Client: My target is an Excalibur calcium-binding domain-containing protein from Actinomadura, possibly just one domain.

Target sequence: MRTSLLVIAALAASLTACGTSEEDKIVVKNLKQPGSSRTYKAVRDGAASTKREIGGYDCAKFAASIAHDVEFPAGKDLYIKACEEGQKQVD

Starting nanobody: QVQLQESGGGLEQAGDSLRLSCAASGLTLSDYAMGWFRQAPGKEREFVAYISRLGTYTYYTNSVKGRFTISRDNAKNTVYLQMNSLKPEDTAVYYCARYKPGGLPLFSDEYDYWGQGTQVTVSS

Computed backbone of the complex, before any changes:
Amino acid sequence: MRTSLLVIAALAASLTACGTSEEDKIVVKNLKQPGSSRTYKAVRDGAASTKREIGGYDCAKFAASIAHDVEFPAGKDLYIKACEEGQKQVD
Amino acid sequence: QVQLQESGGGLEQAGDSLRLSCAASGLTLSDYAMGWFRQAPGKEREFVAYISRLGTYTYYTNSVKGRFTISRDNAKNTVYLQMNSLKPEDTAVYYCARYKPGGLPLFSDEYDYWGQGTQVTVSS
């Protein structure tokens, strides 16, 4: 139970620091730019910022408009949920 | 090889109109959503407008809604920004950019090709 277990435990603690696997899920991934992706949290926080700048937008329509160029690894509904949750944070 | 070239900038009076053009070479714009950004002296580059690949969805920063219109002519491989009721706070270098979707339309890191920019100056 030497360095490998301790390293795994430290990495596991880092991976679970937020306590929610949903926030860390990749919810959108660019098909044309390998390695380009966003987590649930990033989409939620970005959608909140977007609403402050443009007054809000329809998350489902936006998802449909980019669907040709991205995939939704955890399903389109989870991407939309993150986007809508972010917008609800901004009055 | 790939180039985006803005044109149409200039010196205007408050209340005037101006149309910017963004012509592409080395890529087919109809495959991409596009955006306009602007950068005023001493400020960060900010989002202005977005148009989806097919032109069916447009988004505008709040300060330009009702005054600016983004459009595209895919046959001419060109995107436009019609700027009406210009204000001194619209003074900036305007950039067009190709959207590389990562899921958020307003962030500059969602765009991978940028034009050189065209200066718009609005006097009060």

Where is the site?

Consultant: On a mostly helical surface including target T50, I54 and F62, with R38 on a strand and N30 in a loop. Numbering is sequential along each chain, not by an antibody scheme. All structures and binding verdicts here are computed rather than measured. Each candidate is compared with the parent, the best design so far.

Client: Does binding survive L104->T + P105->W intact?

Consultant: No, it is predicted to weaken. In the parent's CDR3, L104 rests against target R38 and G46, and P105 against target F62. The candidate has no reliable pose, so neither swap can be singled out.

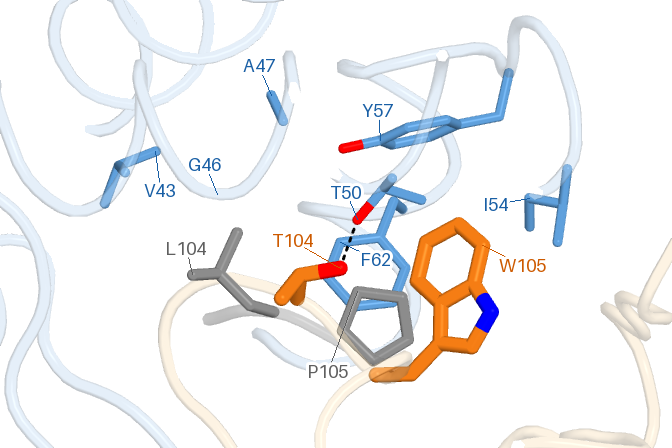
L104->T + P105->W near target G46 and F62, with old side chains gray, new ones orange and target residues blue. These views use one predicted model apiece and draw its polar contacts as dashes; the description keeps to bonds found in a majority of the models.

Client: I'm considering ordering G103->T + F107->M. Better or worse?

Consultant: Worse; predicted binding drops. In CDR3, threonine keeps the backbone hydrogen bond to target Y79 and adds contacts with target V28, N30 and R38. However, methionine keeps only target S49, losing G46, and binder Y50 leaves target F62. Extra local contacts need not improve the whole interface.

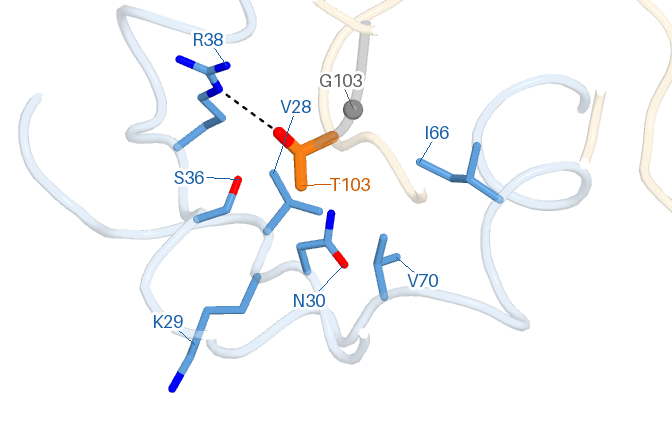
G103->T near target V28, N30 and R38.

Client: Does L54->I hold the target more tightly?

Consultant: Seemingly not; its modelled grip stays similar. Neither residue makes steady contact from this CDR2 position, though binder R53 slips off target H68.

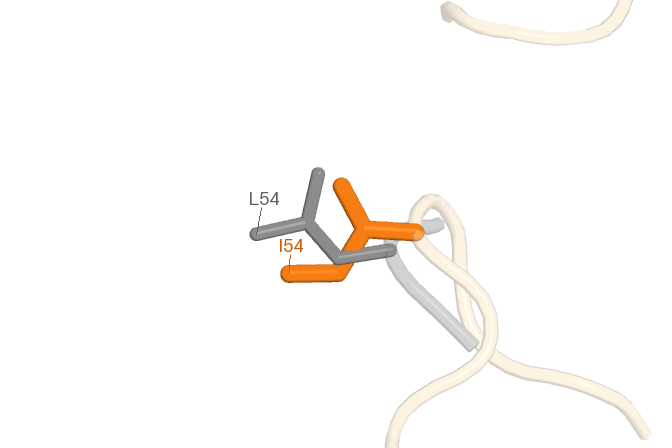
L54->I, with no target residue close enough to draw.

Client: Is binding intact after Y59->R + P101->F?

Consultant: No, it is predicted to weaken sharply, with no dependable pose. The parent's Y59, in CDR2, lies against target I54, Y57 and F62, while P101, in CDR3, nestles against target I66, D69 and V70. Charge at the first patch or bulk at the second could be responsible.

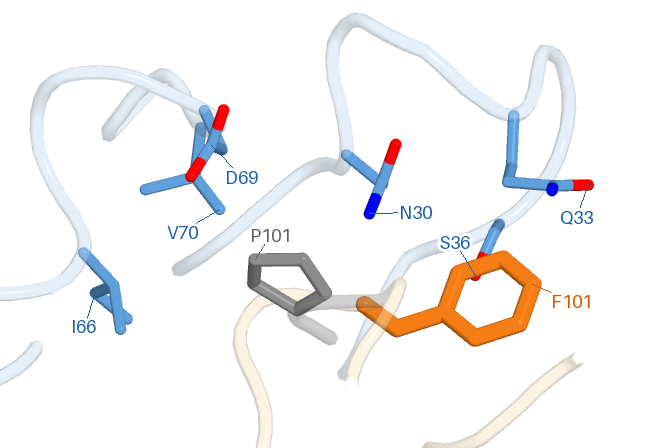
P101->F, laid onto the parent's pose, near target I66, D69 and V70.

Client: Would Y59->V + L106->N bind better or worse?

Consultant: Far better in the prediction, so it becomes the parent. In CDR3, L106 simply leans on target T50 and E53; asparagine hydrogen-bonds to both and packs against target T50 and I54. Valine retains only target Y57, while binder Y50 gains a hydrogen bond to target S65. An amide plausibly suits those polar neighbours, but the swaps share the credit.

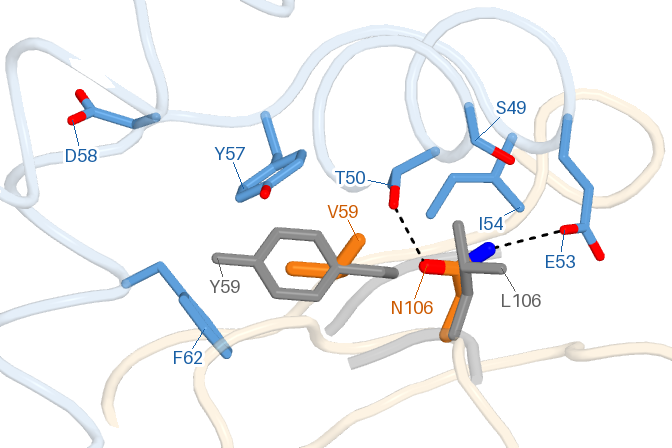
Y59->V + L106->N near target T50, E53, I54 and Y57.

Client: Does E110->Y tighten the hold?

Consultant: Seemingly not; the modelled grip loosens. This CDR3 glutamate forms a salt bridge with target R38. Tyrosine hydrogen-bonds to that arginine and lies against it, but lacks the complementary charge.

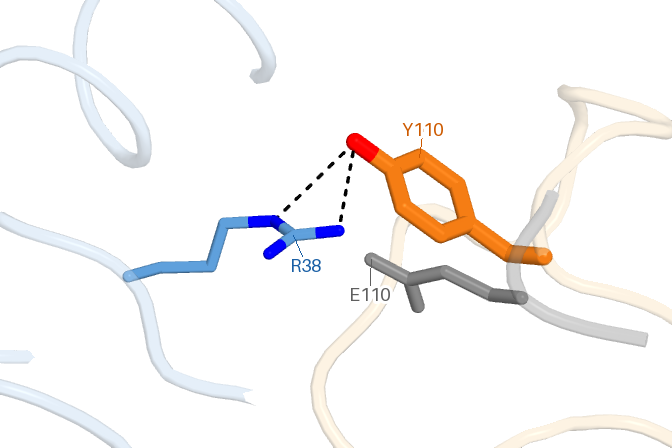
E110->Y beside target R38.

Client: Does binding survive N106->L?

Consultant: No, it is predicted to fall steeply. The hydrogen bonds to target T50 and E53 vanish, the pose shifts, and leucine only grazes target R38. Since binder V59 remains, valine alone evidently cannot deliver the earlier gain.

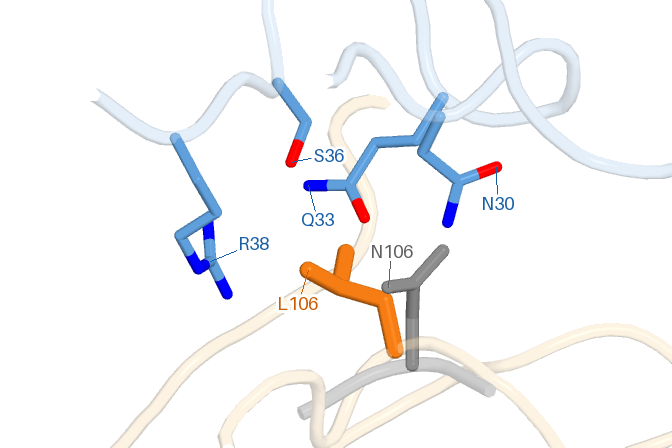
N106->L, with the old binder laid onto the new pose, near target N30, Q33 and R38.

Client: If I order E110->M, is it better or worse?

Consultant: Much worse; expected binding drops. The salt bridge with target R38 disappears and methionine finds no steady partner. A long side chain without charge seems a poor substitute.

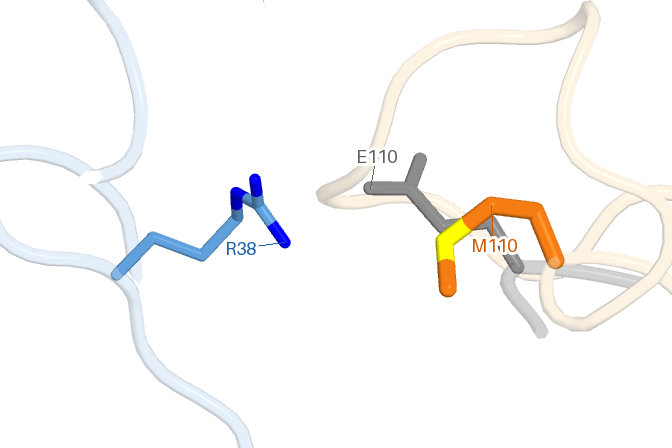
E110->M beside target R38.

Client: Does D31->K grip more tightly?

Consultant: Seemingly not; the predicted grip is similar. This CDR1 aspartate only brushes target K32 and D69, and lysine only D69, probably too lightly for the charge reversal to matter.

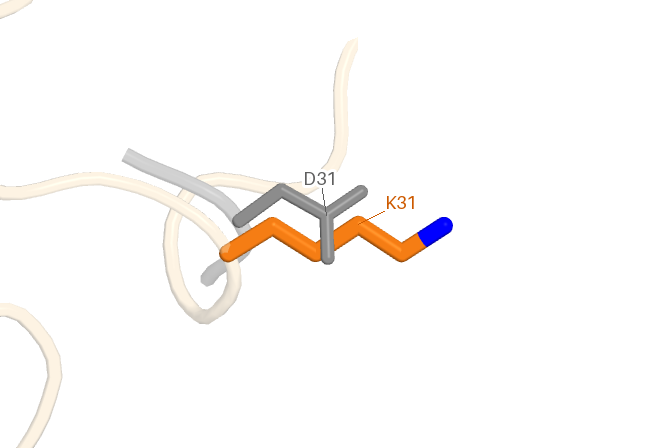
D31->K, with no target residue near enough to show.

Client: Does binding come through Y99->V + L104->I intact?

Consultant: No, it weakens greatly in the model. In CDR3, Y99 touches target F62, whereas valine makes no steady contact. Isoleucine moves to that F62, abandoning leucine's place against target R38 and G46. Lost reach or altered branching could explain it.

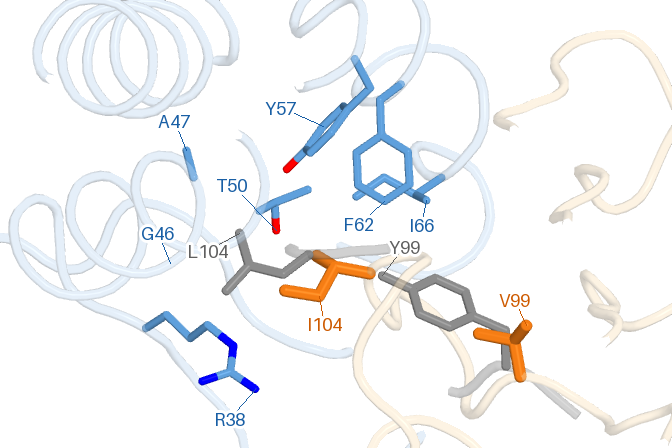
Y99->V + L104->I near target R38, G46 and F62.

Client: Is Y57->M a better or worse order?

Consultant: Worse; computed binding drops. The binder's CDR2 tyrosine hydrogen-bonds to the backbone of target D58 and lies across target D58, K61, F62 and S65. Methionine touches target Y57, K61 and F62, but has no hydroxyl for that bond, a likely cost.

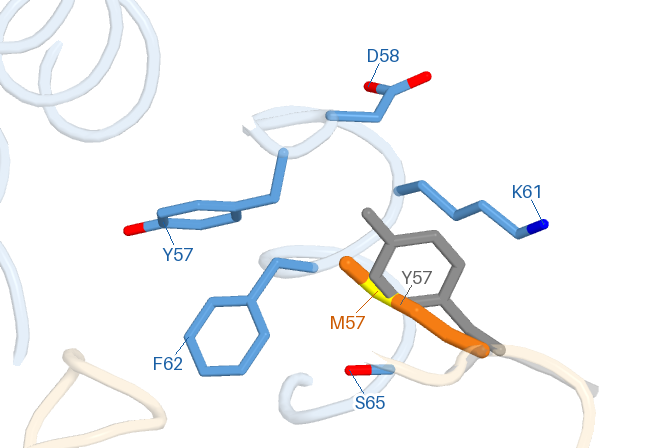
Binder Y57->M near target D58, K61, F62 and S65.

Client: Does S52->N + Y99->L hold on more firmly?

Consultant: Seemingly not; the predicted grip is far looser. In CDR2, asparagine touches target S65 as serine does, but binder Y50 loses its hydrogen bond there. Leucine, like valine, misses target F62. That hints at a need for the ring at binder position 99, though neither replacement comes alone.

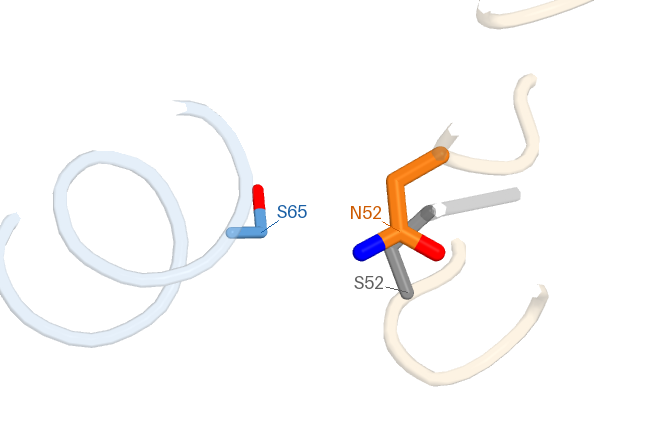
S52->N beside target S65.

Client: Does binding withstand R53->T + K100->Q?

Consultant: No, it is predicted to weaken severely. In CDR2, R53 rests on target H68, while threonine merely skims target D69. In CDR3, glutamine trades lysine's hydrogen bond and packing with target Q33 for a hydrogen bond to target N30. This pair alone cannot assign blame.

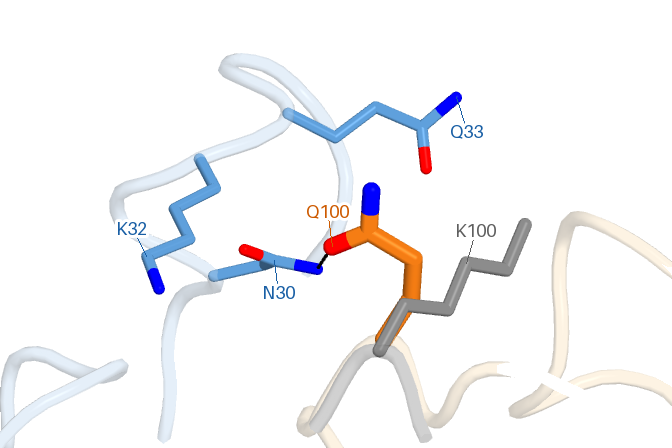
K100->Q near target N30, K32 and Q33.

Client: Would ordering R53->H + D109->Q get me better or worse binding?

Consultant: Far worse, the prediction says. Histidine still touches target H68, but glutamine in CDR3 loses aspartate's salt bridge to target R38 and finds nothing steady instead. The missing charge is a plausible cause, though histidine may contribute.

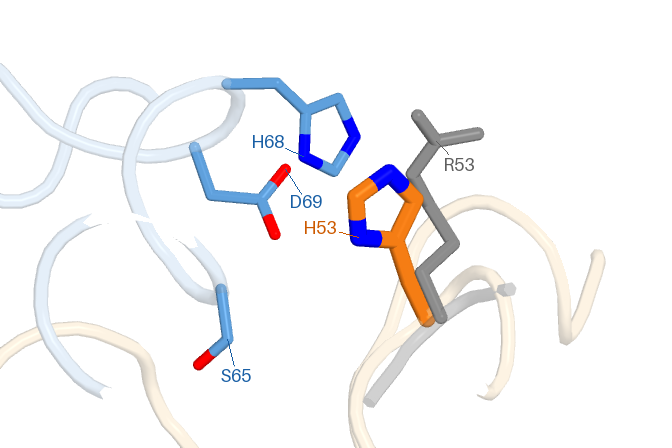
R53->H near target S65, H68 and D69.

Client: Is the hold tighter with D31->N + N106->F?

Consultant: Seemingly not; it loosens greatly in the model. Binder position 31 stays marginal. Phenylalanine packs against target T50, I54, Y57 and F62, but cannot make asparagine's hydrogen bonds to target T50 and E53. As with leucine, hydrophobic bulk apparently fails to replace them.

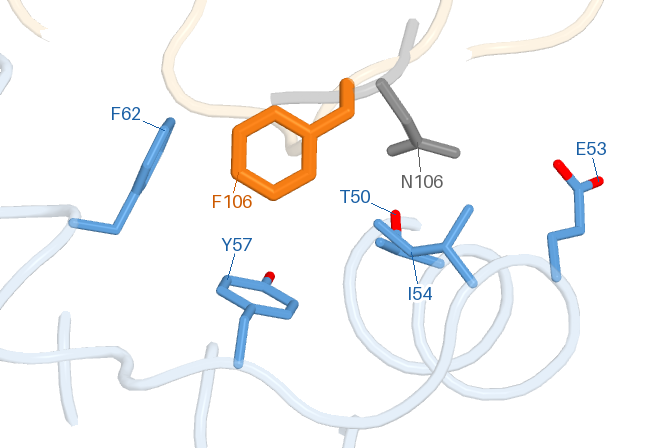
N106->F among target T50, E53, I54, Y57 and F62.

Client: Does E110->Q leave binding intact?

Consultant: No, the predicted loss is large. Glutamine keeps glutamate's shape and hydrogen-bonds to target R38, but forms no salt bridge. All three neutral replacements suffer, which points to charge; tyrosine perhaps suffers least because it also packs against the arginine.

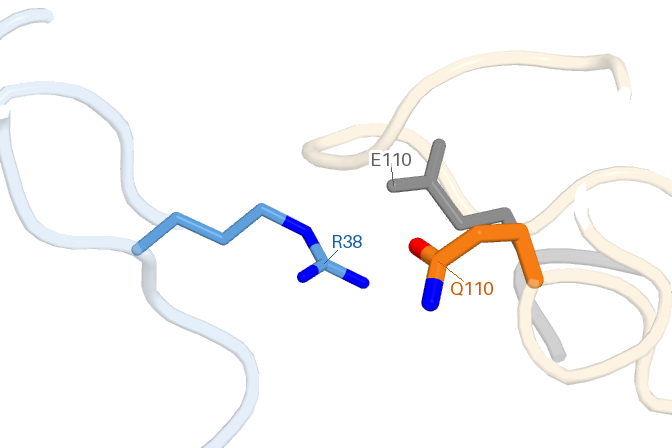
E110->Q beside target R38.

Client: Should I expect better or worse from K100->Q alone?

Consultant: Better; predicted binding improves, and this becomes the parent. Glutamine still packs against target Q33, while its hydrogen bond moves from there to target N30. A neutral amide may suit a loop that already carries target K32. This suggests R53->T drives the earlier pair's decline.

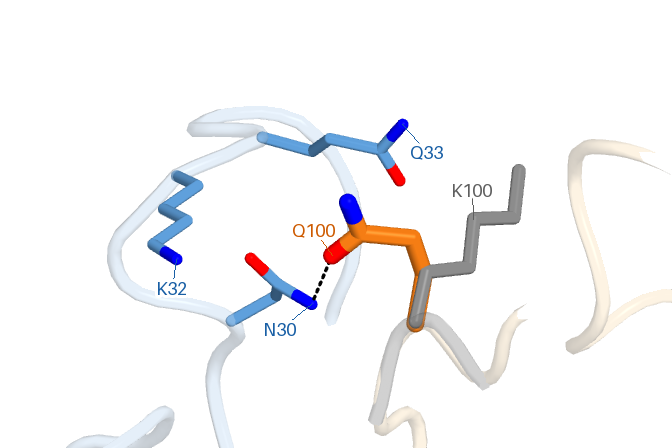
K100->Q near target N30, K32 and Q33.

Client: Does P105->L + F107->L hold more tightly?

Consultant: Seemingly not; the modelled grip loosens. Leucine preserves proline's contacts with target Y57 and F62, but the second leucine gives up phenylalanine's contact with target G46. Binder Q100 also loses its bond to target N30, and binder D109 its salt bridge, perhaps because CDR3 settles differently.

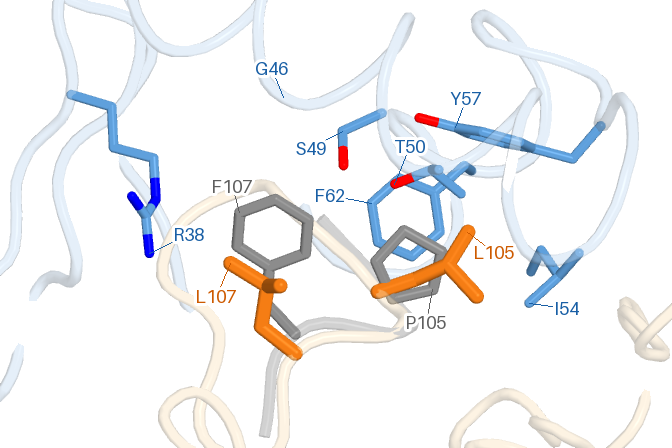
P105->L + F107->L near target R38, G46, Y57 and F62.

Client: Which design comes out best?

Consultant: The one carrying Y59->V + L106->N + K100->Q, predicted to bind far better than the start, with a confidently modelled interface.

Final sequence: QVQLQESGGGLEQAGDSLRLSCAASGLTLSDYAMGWFRQAPGKEREFVAYISRLGTYTVYTNSVKGRFTISRDNAKNTVYLQMNSLKPEDTAVYYCARYQPGGLPNFSDEYDYWGQGTQVTVSS

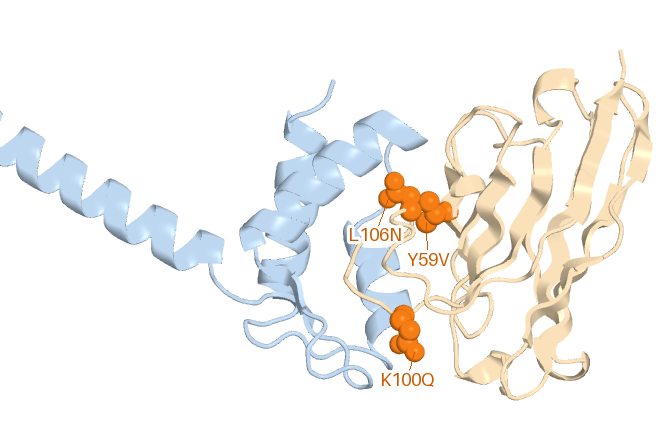
The final complex, target pale blue and binder pale orange, with side chains that differ from the start as orange spheres.

Client: So what does this target want?

Consultant: The predictions favor a CDR3 with well-matched polar partners: N106 for target T50 and E53, Q100 for target N30, and a negative charge at 110, probably also 109, for target R38. Binder P101, G102 and G103 add backbone hydrogen bonds to target N30, R38 and Y79.

Around target F62 they favor packing from binder Y50, Y57, Y99 and P105, with Y57 also bonding to the target's backbone. Binder V59 accompanies the gain, and R53 seems worth keeping against target H68. Binder L104 and F107 cover target G46, though their evidence comes only from paired swaps.

Binder positions 31 and 54 tolerate the single swaps tried. The predictions argue against hydrophobic residues at 106, neutral ones at 110, and trading the tyrosines at 57 or 99 for nonaromatic side chains.